Nanobody variants against an HTH lysR-type domain-containing protein from Bacteroidota

The target is an HTH lysR-type domain-containing protein from Bacteroidota, possibly one domain of a longer chain. The binder is a nanobody, and residues are numbered sequentially along each chain shown.

Target sequence: MNYKIKSRIWIESENGVFLGEGRVRLLKAIADTGSLSKAASSLDMSYKKAWKLLDSINKTAKKPLVITSTGGKGGGGANLTSYGEKVIETFDTINQKCWEFLDNELKNISL

Starting nanobody, the initial reference: EVQLVESGGGVVQPGGSLRLSCVASRIIRRIRTMAWYRQTPGNQRDWLATIDLEGDTRYADSVKGRFTVSRDNAKNTVYLQMNSLRPEDTALYYCRDLWRDYWGQGTLVTVSS

Structure prediction before any mutation:
């Protein structure tokens, strides 16, 4: 029997959840598409839900992670800030460190 | 479509060196945090090294001091320089794009007399 240990992390502030797997997936999709509408569609997520997540991220952040524009082509433009890209890289690095730790722990246990 | 292509694997003697390359395809507009892993038959992939967008690196203890990860952003490429190779370094080597969670198909490194 081959096992895997799975994990999910999220980062909270005093104002609520800042980042988690779903929020980071949305931010990456925004960076990849340049559009909140296209990002939401690519994740099989409603535009309303995507907007609420983005608003929640901005309320818990000390700086904006996403810059939006109105009335743009493709249903409103959106791009990550440099702060947003750095925060996502930090989250990914923490995740990788967690996966490394859990993989090593699995090697040392009997199930 | 293939997103990441590793190359540079081959057969070397103990103590030898190899340089692996991982070229990201045109769909990956720019590489961000990238990592190298290796896998022996019957085992899970082991993490070896990570390089972030700013060029900062981390290494597993088993390869620290012997392996060096680097990047060339103009070529959308990351490298793994492997020195002082040992028989236990024999494995299939993969690069990974953490942003999109893409893996290459791997390049085989064999270290034997």
């Amino acid at each position: 029997m081959n096992y895997k240990i799975k994990s999910r992390i999220w980062i909270e502030s005093e104002n609520g959840v800042f980042l988690g797997e779903g929020r980071v997936r949305l931010l990456k999709a925004i960076a990849d598409t340049g559009s909140l509408s296209k990002a939401a569609s690519s994740l099989d997520m409603s535009y309303k839900k995507a907007w609420k997540l983005l608003d929640s991220i901005n309320k818990t952040a000390k700086k904006p992670l996403v810059i939006t524009s109105t009335g743009g082509k493709g249903g409103g433009g959106a791009n990550l800030t440099s702060y947003g890209e750095k925060v996502i890289e930090t989250f990914d690095t923490i995740n990788q460190k967690c996966w490394e730790f859990l993989d090593n722990e699995l090697k040392n246990i009997s199930l | 479509e293939v997103q990441l292509v590793e190359s540079g694997g081959g057969v070397v003697q103990p103590g030898g060196s190899l340089r692996l390359s991982c070229v990201a395809s045109r769909i990956i507009r720019r590489i961000r945090t990238m990592a190298w892993y290796r896998q022996t038959p019957g085992n899970q992939r082991d993490w070896l090294a990570t390089i972030d967008l700013e060029g900062d690196t981390r290494y597993a203890d088993s390869v620290k001091g012997r392996f060096t990860v680097s990047r060339d952003n103009a070529k959308n490429t990351v490298y793994l320089q492997m020195n002082s190779l040992r028989p236990e370094d024999t494995a299939l080597y993969y690069c990974r794009d953490l942003w999109r969670d893409y893996w290459g198909q791997g390049t085989l490194v064999t270290v034997s007399s």

All structures and binding effects described here are computed estimates, not measurements, and only experiments could confirm them.

The mutant p.Arg32Pro + p.Arg100Asn changes one residue in CDR1 and one in CDR3. It underperforms the reference in silico by a wide margin, so the reference stays. In the reference, binder Arg32 only grazes target Ala31, Asp32 and Glu85, while binder Arg100 forms a salt bridge with target Asp32. The mutant has no reliable modelled placement, so its new contacts cannot be read. Asn100 carries no charge to pair with Asp32, which may contribute, but the two mutations are not separated here.

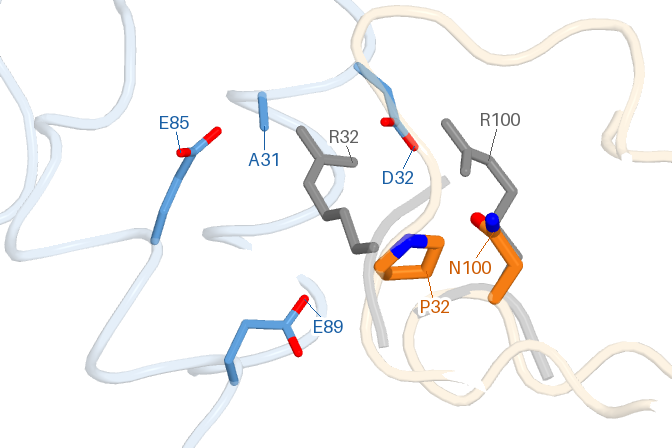
p.Arg32Pro and p.Arg100Asn near target Ala31, Asp32, Glu85 and Glu89, with old side chains in gray, new ones in orange and target residues in blue. The close-ups each come from a single predicted structure, whose polar contacts are dashed; only those that persist from model to model count as bonds in the text.

Next comes p.Trp99Glu, in CDR3. This mutation is predicted to weaken binding severely, and the reference is kept. Binder Trp99 lies against target Lys28, Ala31, Leu80 and Ile88, hydrogen-bonds to target Asp32, and makes a backbone hydrogen bond to Lys28. With Glu99 the model gives no dependable pose. A likely reason is that a negative charge suits neither the nonpolar residues here nor the nearby acidic Asp32.

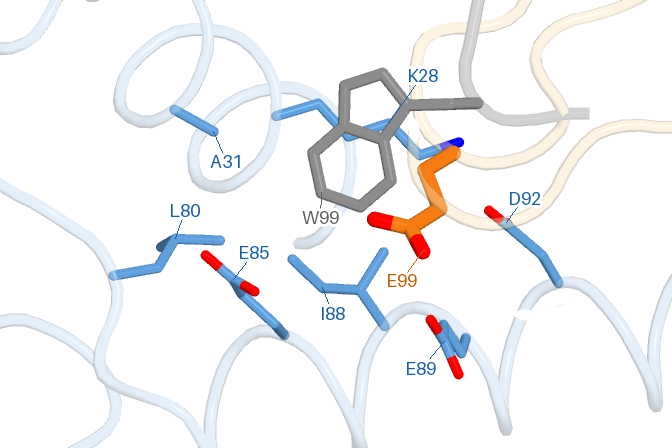
p.Trp99Glu, with target Lys28, Ala31, Leu80, Glu85, Ile88, Glu89 and Asp92.

In CDR2, the mutant p.Asp52Lys outperforms the reference in silico and becomes the new reference. Binder Asp52 sits close to target Glu89, two negative charges side by side. Lys52 instead lies along Glu89 and target Thr93. Elsewhere, the salt bridge between binder Glu54 and target Lys86 disappears, yet the overall prediction still improves. Replacing a like charge with an opposite one next to Glu89 probably accounts for the gain.

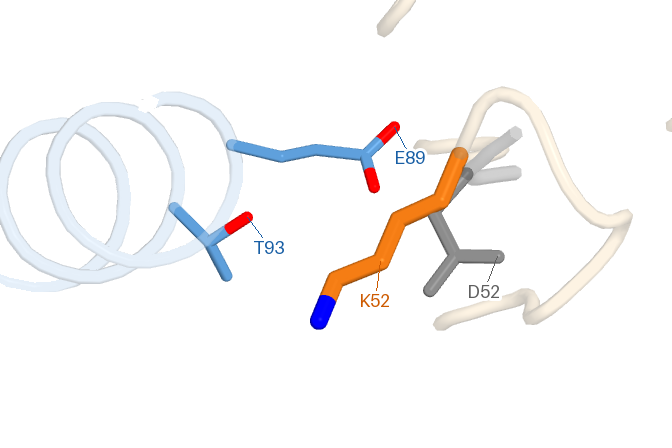
p.Asp52Lys beside target Glu89 and Thr93.

The mutant p.Ala35Gly + p.Arg58Tyr pairs a CDR1 mutation with one in CDR2. It falls far below the reference in predicted binding and is not carried forward. Binder Ala35 makes only a marginal contact with target Gln96, and Gly35 makes no lasting one. Binder Arg58 hydrogen-bonds to Gln96, forms a salt bridge with target Glu100, and lies against target Lys97 despite the like charge. Tyr58 keeps only faint contact with target Thr93 and Lys97. Binder Trp47 gains packing on Gln96 while binder Thr50 loses it. Tyr cannot replace the charge pairing with Glu100, but the size of the drop cannot be assigned to either mutation.

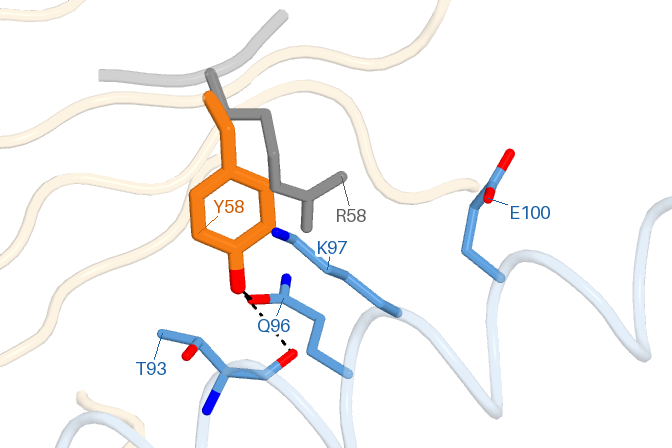
p.Arg58Tyr, with target Thr93, Gln96, Lys97 and Glu100.

With p.Arg30Lys in CDR1 and p.Trp99Phe in CDR3, the mutant is predicted to strengthen binding. Both mutations enter the reference. Lys30 preserves the salt bridge that binder Arg30 makes with target Glu85, as expected when one positive side chain replaces another. Phe99 keeps the backbone hydrogen bond to target Lys28 and the packing on Lys28, Ala31 and Ile88, but gives up the contact with Leu80 and the hydrogen bond to Asp32. Binder Leu98 now also packs on target Asp92. Phe still offers a nonpolar aromatic ring to this patch, which may be why the smaller side chain is tolerated; which mutation brings the gain remains open.

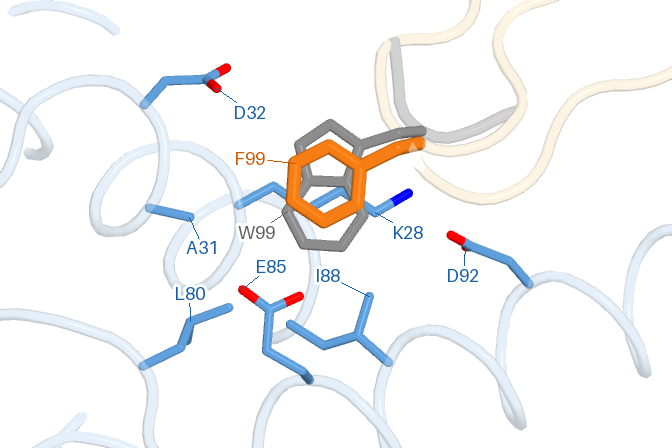
p.Trp99Phe among target Lys28, Ala31, Asp32, Leu80, Glu85, Ile88 and Asp92.

At the CDR1 position beside target Gln96, p.Ala35Tyr underperforms the reference by a large margin in silico, so Ala35 remains. The small Ala side chain touches Gln96 only lightly. Once Tyr is in place, the modelled complex is no longer trustworthy, and no new contact can be claimed. The much larger side chain may simply not fit the space that Ala occupies.

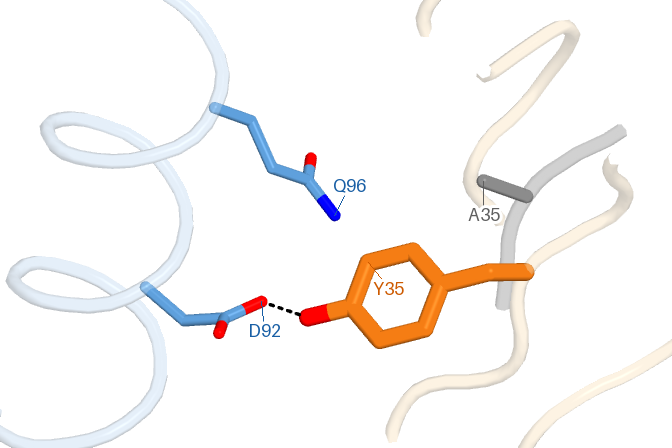
p.Ala35Tyr near target Asp92 and Gln96.

Two CDR3 mutations come together in p.Arg96Gln + p.Phe99Tyr. This mutant is predicted to bind less well than the reference, which stays unchanged. Binder Arg96 packs on target Trp99, whereas Gln96 of the binder merely skims target Gln96. Tyr99 retains the backbone hydrogen bond to target Lys28 and packing on Lys28 and Ile88, but loses Ala31. The added polar hydroxyl may suit this largely nonpolar spot less well than Phe, though the lost Trp99 contact could matter as much.

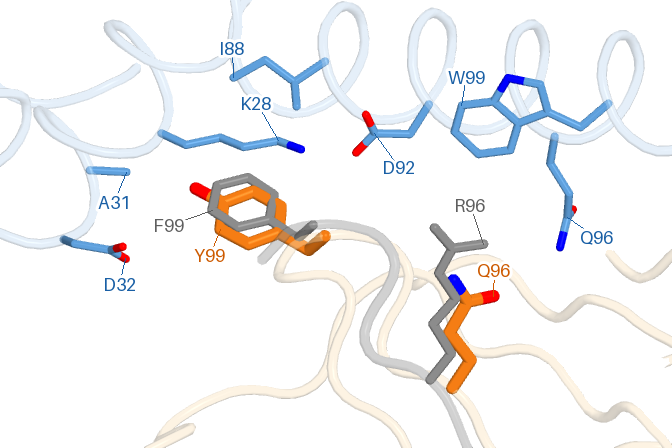
p.Phe99Tyr and p.Arg96Gln, with target Lys28, Ala31, Asp32, Ile88, Asp92, Gln96 and Trp99.

Position 32 in CDR1 is revisited with p.Arg32Glu. Predicted binding drops sharply, and Arg32 is retained. In the current reference, binder Arg32 forms a salt bridge with target Glu85. Glu32 leaves the model without a credible pose. The simplest inference is charge: an acidic side chain would face acidic Glu85, turning attraction into repulsion.

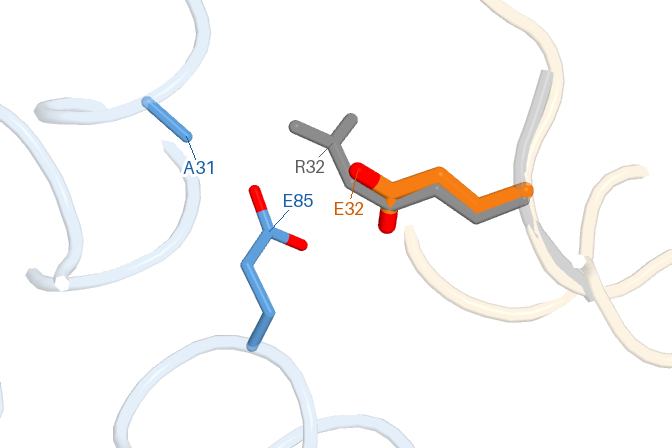
p.Arg32Glu, laid onto the earlier design's pose, with target Ala31 and Glu85.

The CDR2 mutant p.Glu54Arg performs on a par with the reference in silico, and is not adopted. Since Lys52 entered the design, binder Glu54 has had no stable contact with the target. Arg54 does little more than graze target Ser82. Reversing the charge at a residue with so little contact would be expected to change little, which fits the prediction.

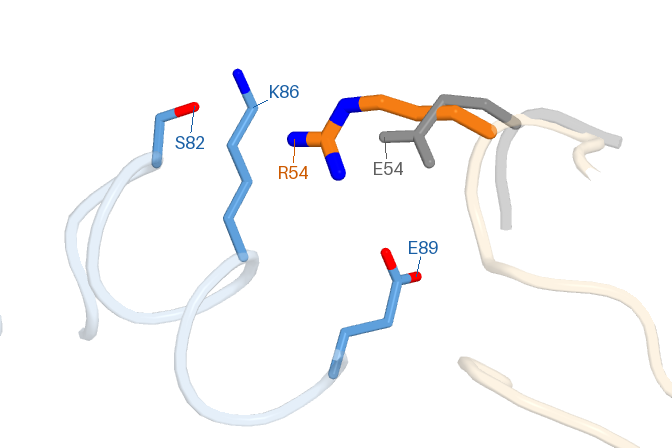
p.Glu54Arg, with target Ser82, Lys86 and Glu89.

A further CDR1 mutation, p.Arg32Tyr, is predicted to strengthen binding and is carried into the reference. It exchanges the salt bridge between binder Arg32 and target Glu85 for packing of Tyr32 on both Glu85 and Glu89. Binder Thr33 also gains a backbone hydrogen bond to Glu89, while binder Leu98 loses its packing on target Asp92. The broad aromatic side chain can cover two neighboring residues without adding negative charge, a plausible source of the improvement.

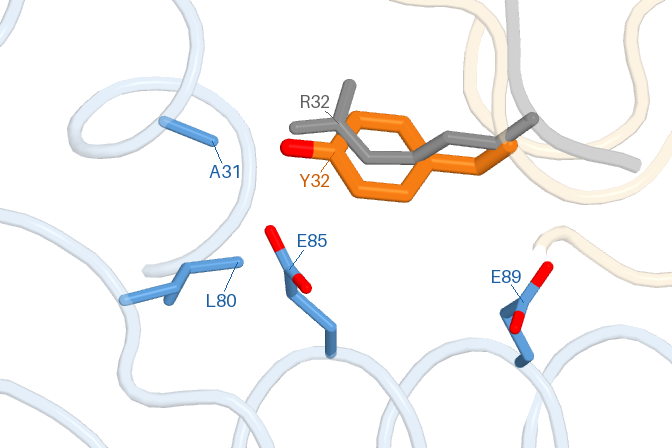
p.Arg32Tyr beside target Ala31, Leu80, Glu85 and Glu89.

The mutant p.Arg29Leu + p.Leu98Val alters CDR1 and CDR3 at once. It underperforms in silico, leaving the reference as it was. Binder residue 29 has only slight contact with target Asp32 both before and after. At position 98, packing shifts from target Gln96 with Leu to Asp92 with Val. The shorter Val may fill the site near Gln96 less well, but losing the positive charge of Arg29 near Asp32 could also play a part.

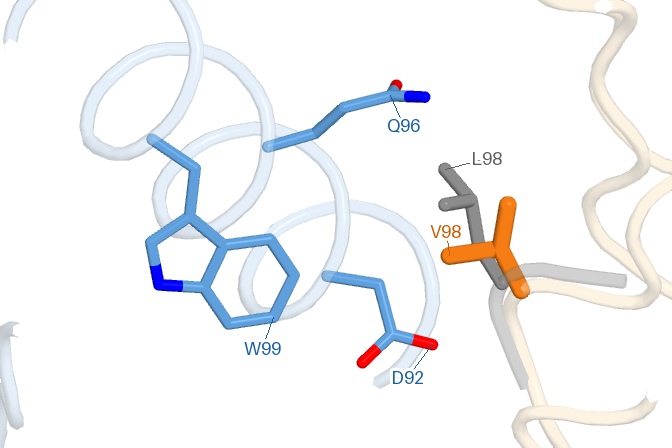
p.Leu98Val, with target Asp92, Gln96 and Trp99.

Two conservative-looking CDR1 mutations make up p.Arg29Lys + p.Ile31Leu, yet the mutant is predicted to bind far more weakly than the reference and is dropped. Lys29 even gains a hydrogen bond to the backbone of target Asp32, where Arg29 has only slight contact. Binder residue 31 has no stable target contact as either Ile or Leu. The losses appear elsewhere: Tyr32 and Lys52 no longer pack on target Glu89, and binder Tyr37 loses its hydrogen bond to target Gln96. These losses fit the poorer prediction, but the contacts do not show which mutation causes them.

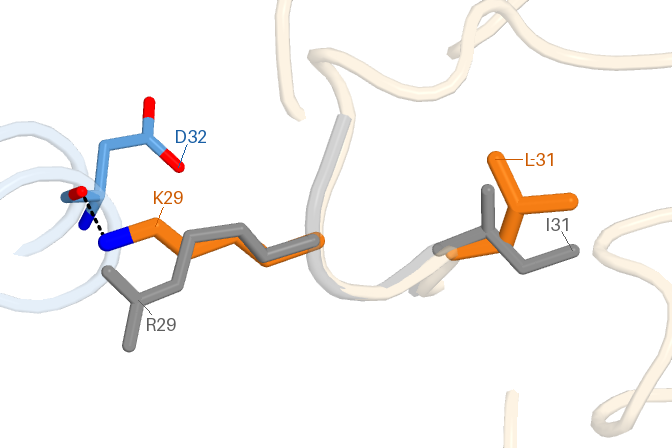
p.Arg29Lys and p.Ile31Leu near target Asp32.

Back in CDR3, p.Phe99Gln is predicted to weaken binding, and Phe99 stays. The backbone hydrogen bond to target Lys28 persists, as does packing on Lys28. Gln99 adds a hydrogen bond to target Asp32 but loses the packing of Phe99 on Ile88. The new polar contact apparently does not make up for the missing nonpolar aromatic ring.

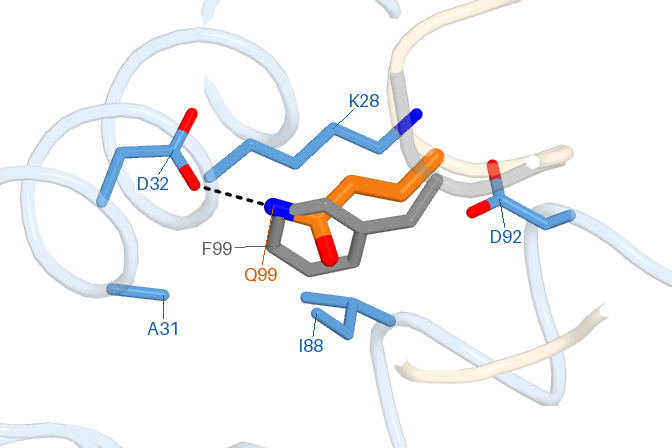
p.Phe99Gln, with target Lys28, Ala31, Asp32, Ile88 and Asp92.

The CDR2 mutation p.Leu53Phe leaves predicted binding essentially unchanged, so Leu53 is kept. Residue 53 of the binder makes a backbone hydrogen bond to target Glu89 in both versions. Because that contact comes from the backbone, it can survive a change of side chain, and the larger Phe adds no further contact in the model.

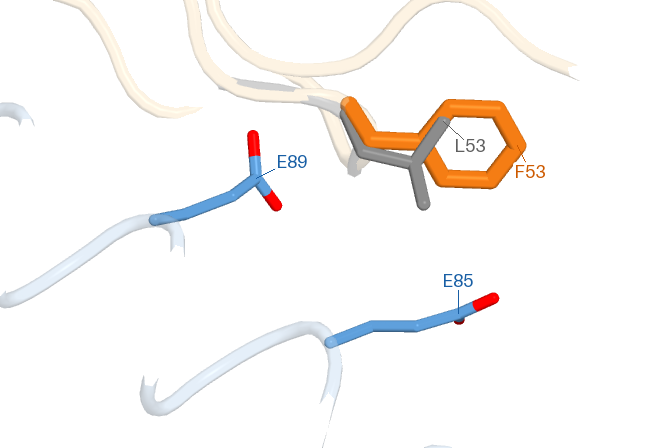
p.Leu53Phe near target Glu85 and Glu89.

The CDR3 pair p.Arg96Trp + p.Leu98Tyr greatly underperforms the reference in silico and is rejected. In the reference, binder Arg96 packs on target Trp99 and binder Leu98 on target Gln96. With two large aromatic side chains in their place, the model does not settle on a dependable arrangement. Crowding is a possible reason, but the mutant cannot show whether one replacement or both are at fault.

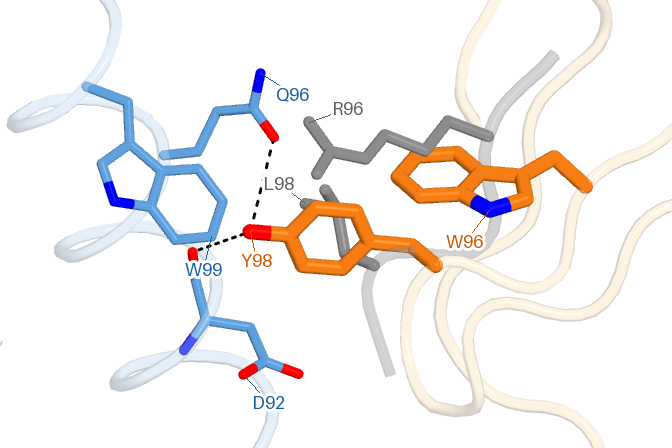
p.Leu98Tyr and p.Arg96Trp, with target Asp92, Gln96 and Trp99.

With p.Thr50Val in CDR2 and p.Leu98Asn in CDR3, the mutant is predicted to bind less well, and neither mutation is retained. Binder Thr50 hydrogen-bonds to and packs on target Gln96; Val50 has no stable contact. Leu98 also packs on Gln96, whereas Asn98 only lightly meets target Lys28 and Asp92. Binder Leu53 gains packing on target Glu85, but Arg58 loses its hydrogen bond to Gln96 and Arg96 its packing on target Trp99. Val cannot replace the side-chain hydrogen bonding of Thr, and Asn is less suited to nonpolar packing than Leu; their shares remain unknown.

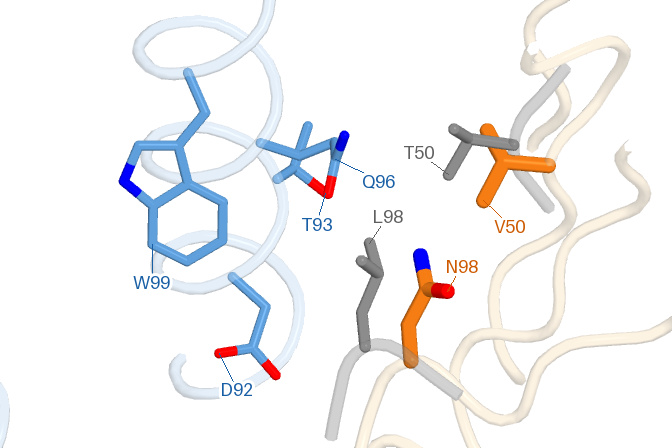
p.Leu98Asn and p.Thr50Val, with target Asp92, Thr93, Gln96 and Trp99.

In CDR1, p.Tyr32Gln underperforms the reference in silico, so Tyr32 holds its place. Tyr32 packs on target Glu85 and Glu89, but Gln32 finds no stable partner. The backbone hydrogen bond from binder Thr33 to Glu89 is also lost, although Leu98 regains packing on target Asp92. Gln is uncharged like Tyr but lacks the aromatic ring, which suggests that the ring's contact surface matters here.

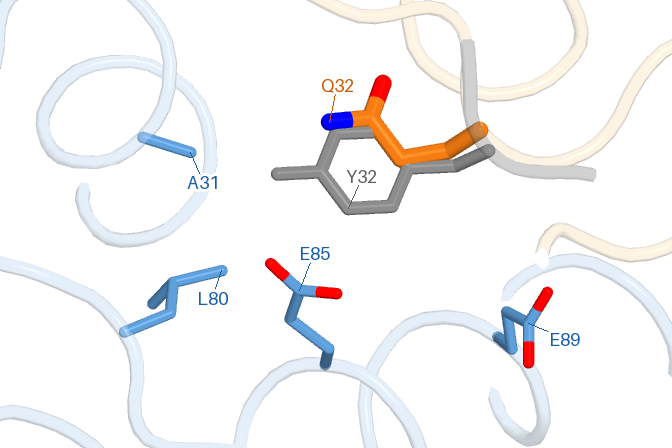
p.Tyr32Gln, with target Ala31, Leu80, Glu85 and Glu89.

The mutant p.Lys52Asp restores the original CDR2 residue in the present background. Predicted binding falls steeply, and Lys52 is retained. The packing on target Glu89 and Thr93 gives way to a like-charge approach between Asp52 and Glu89, and binder Tyr37 loses its hydrogen bond to target Gln96. Electrostatic repulsion at Glu89 again offers a consistent explanation.

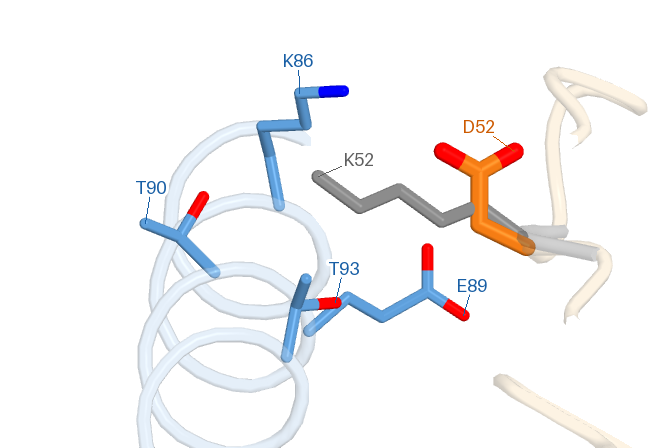
p.Lys52Asp, with target Lys86, Glu89, Thr90 and Thr93.

The CDR2 mutation p.Arg58Asp has almost no effect on predicted binding, and the reference remains in place. Yet the contacts change considerably. Arg58 hydrogen-bonds to target Gln96, pairs with target Glu100 and packs on target Lys97; Asp58 only brushes Lys97. Binder Tyr37 and Thr50 lose their hydrogen bonds to Gln96, and Thr50 its packing there. Losses like these would ordinarily lead one to expect a poorer prediction, so the contacts do not explain the level result.

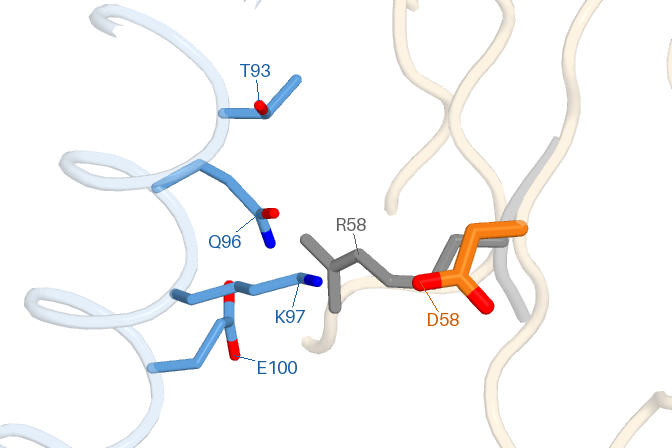
p.Arg58Asp, with target Thr93, Gln96, Lys97 and Glu100.

The best design overall is the p.Arg32Tyr mutant, which combines p.Asp52Lys, p.Arg30Lys, p.Trp99Phe and p.Arg32Tyr. It outperforms the starting nanobody by a wide margin in silico, and its modelled interface is confident.

Final design: EVQLVESGGGVVQPGGSLRLSCVASRIIRKIYTMAWYRQTPGNQRDWLATIKLEGDTRYADSVKGRFTVSRDNAKNTVYLQMNSLRPEDTALYYCRDLFRDYWGQGTLVTVSS

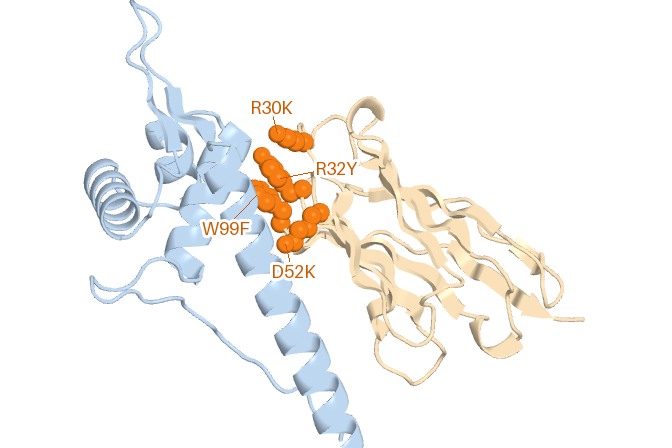
The whole final complex, with the target in pale blue, the binder in pale orange, and the side chains that differ from the start as orange spheres.

For this target, the predictions favor a binder that respects the acidic surface around Glu85 and Glu89. The clearest position is 52, where Lys is preferred to Asp in both directions of exchange. At position 32, Tyr is predicted to do better than Arg or Gln, and Glu is strongly disfavored. A positive residue at 30 keeps the salt bridge with Glu85, although Lys30 was never tested apart from Phe99.

Near target Lys28, Ala31 and Ile88, binder position 99 favors a nonpolar aromatic side chain. Phe is the current choice; Gln is predicted to be worse, and Glu performed very poorly in place of Trp. Tyr is a doubtful substitute, since it was tried only alongside a change at 96.

Around target Gln96 and Trp99, the predictions support keeping small Ala35, Thr50, Arg96 and Leu98. Tyr at 35 is strongly disfavored on its own, but the evidence at 50, 96 and 98 comes only from paired mutations. Arg29 with Ile31, and Arg100 opposite target Asp32, are likewise sensible to keep, with the same caution.

Positions 53 and 54 appear tolerant of the changes tried. Position 58 accepts Asp despite many lost contacts, while the poor result with Tyr is tied to Gly35. Many modelled contacts are therefore not proof that a residue is essential. Above all, the predictions advise against placing acidic side chains at 32 or 52, or giving up the nonpolar ring at 99.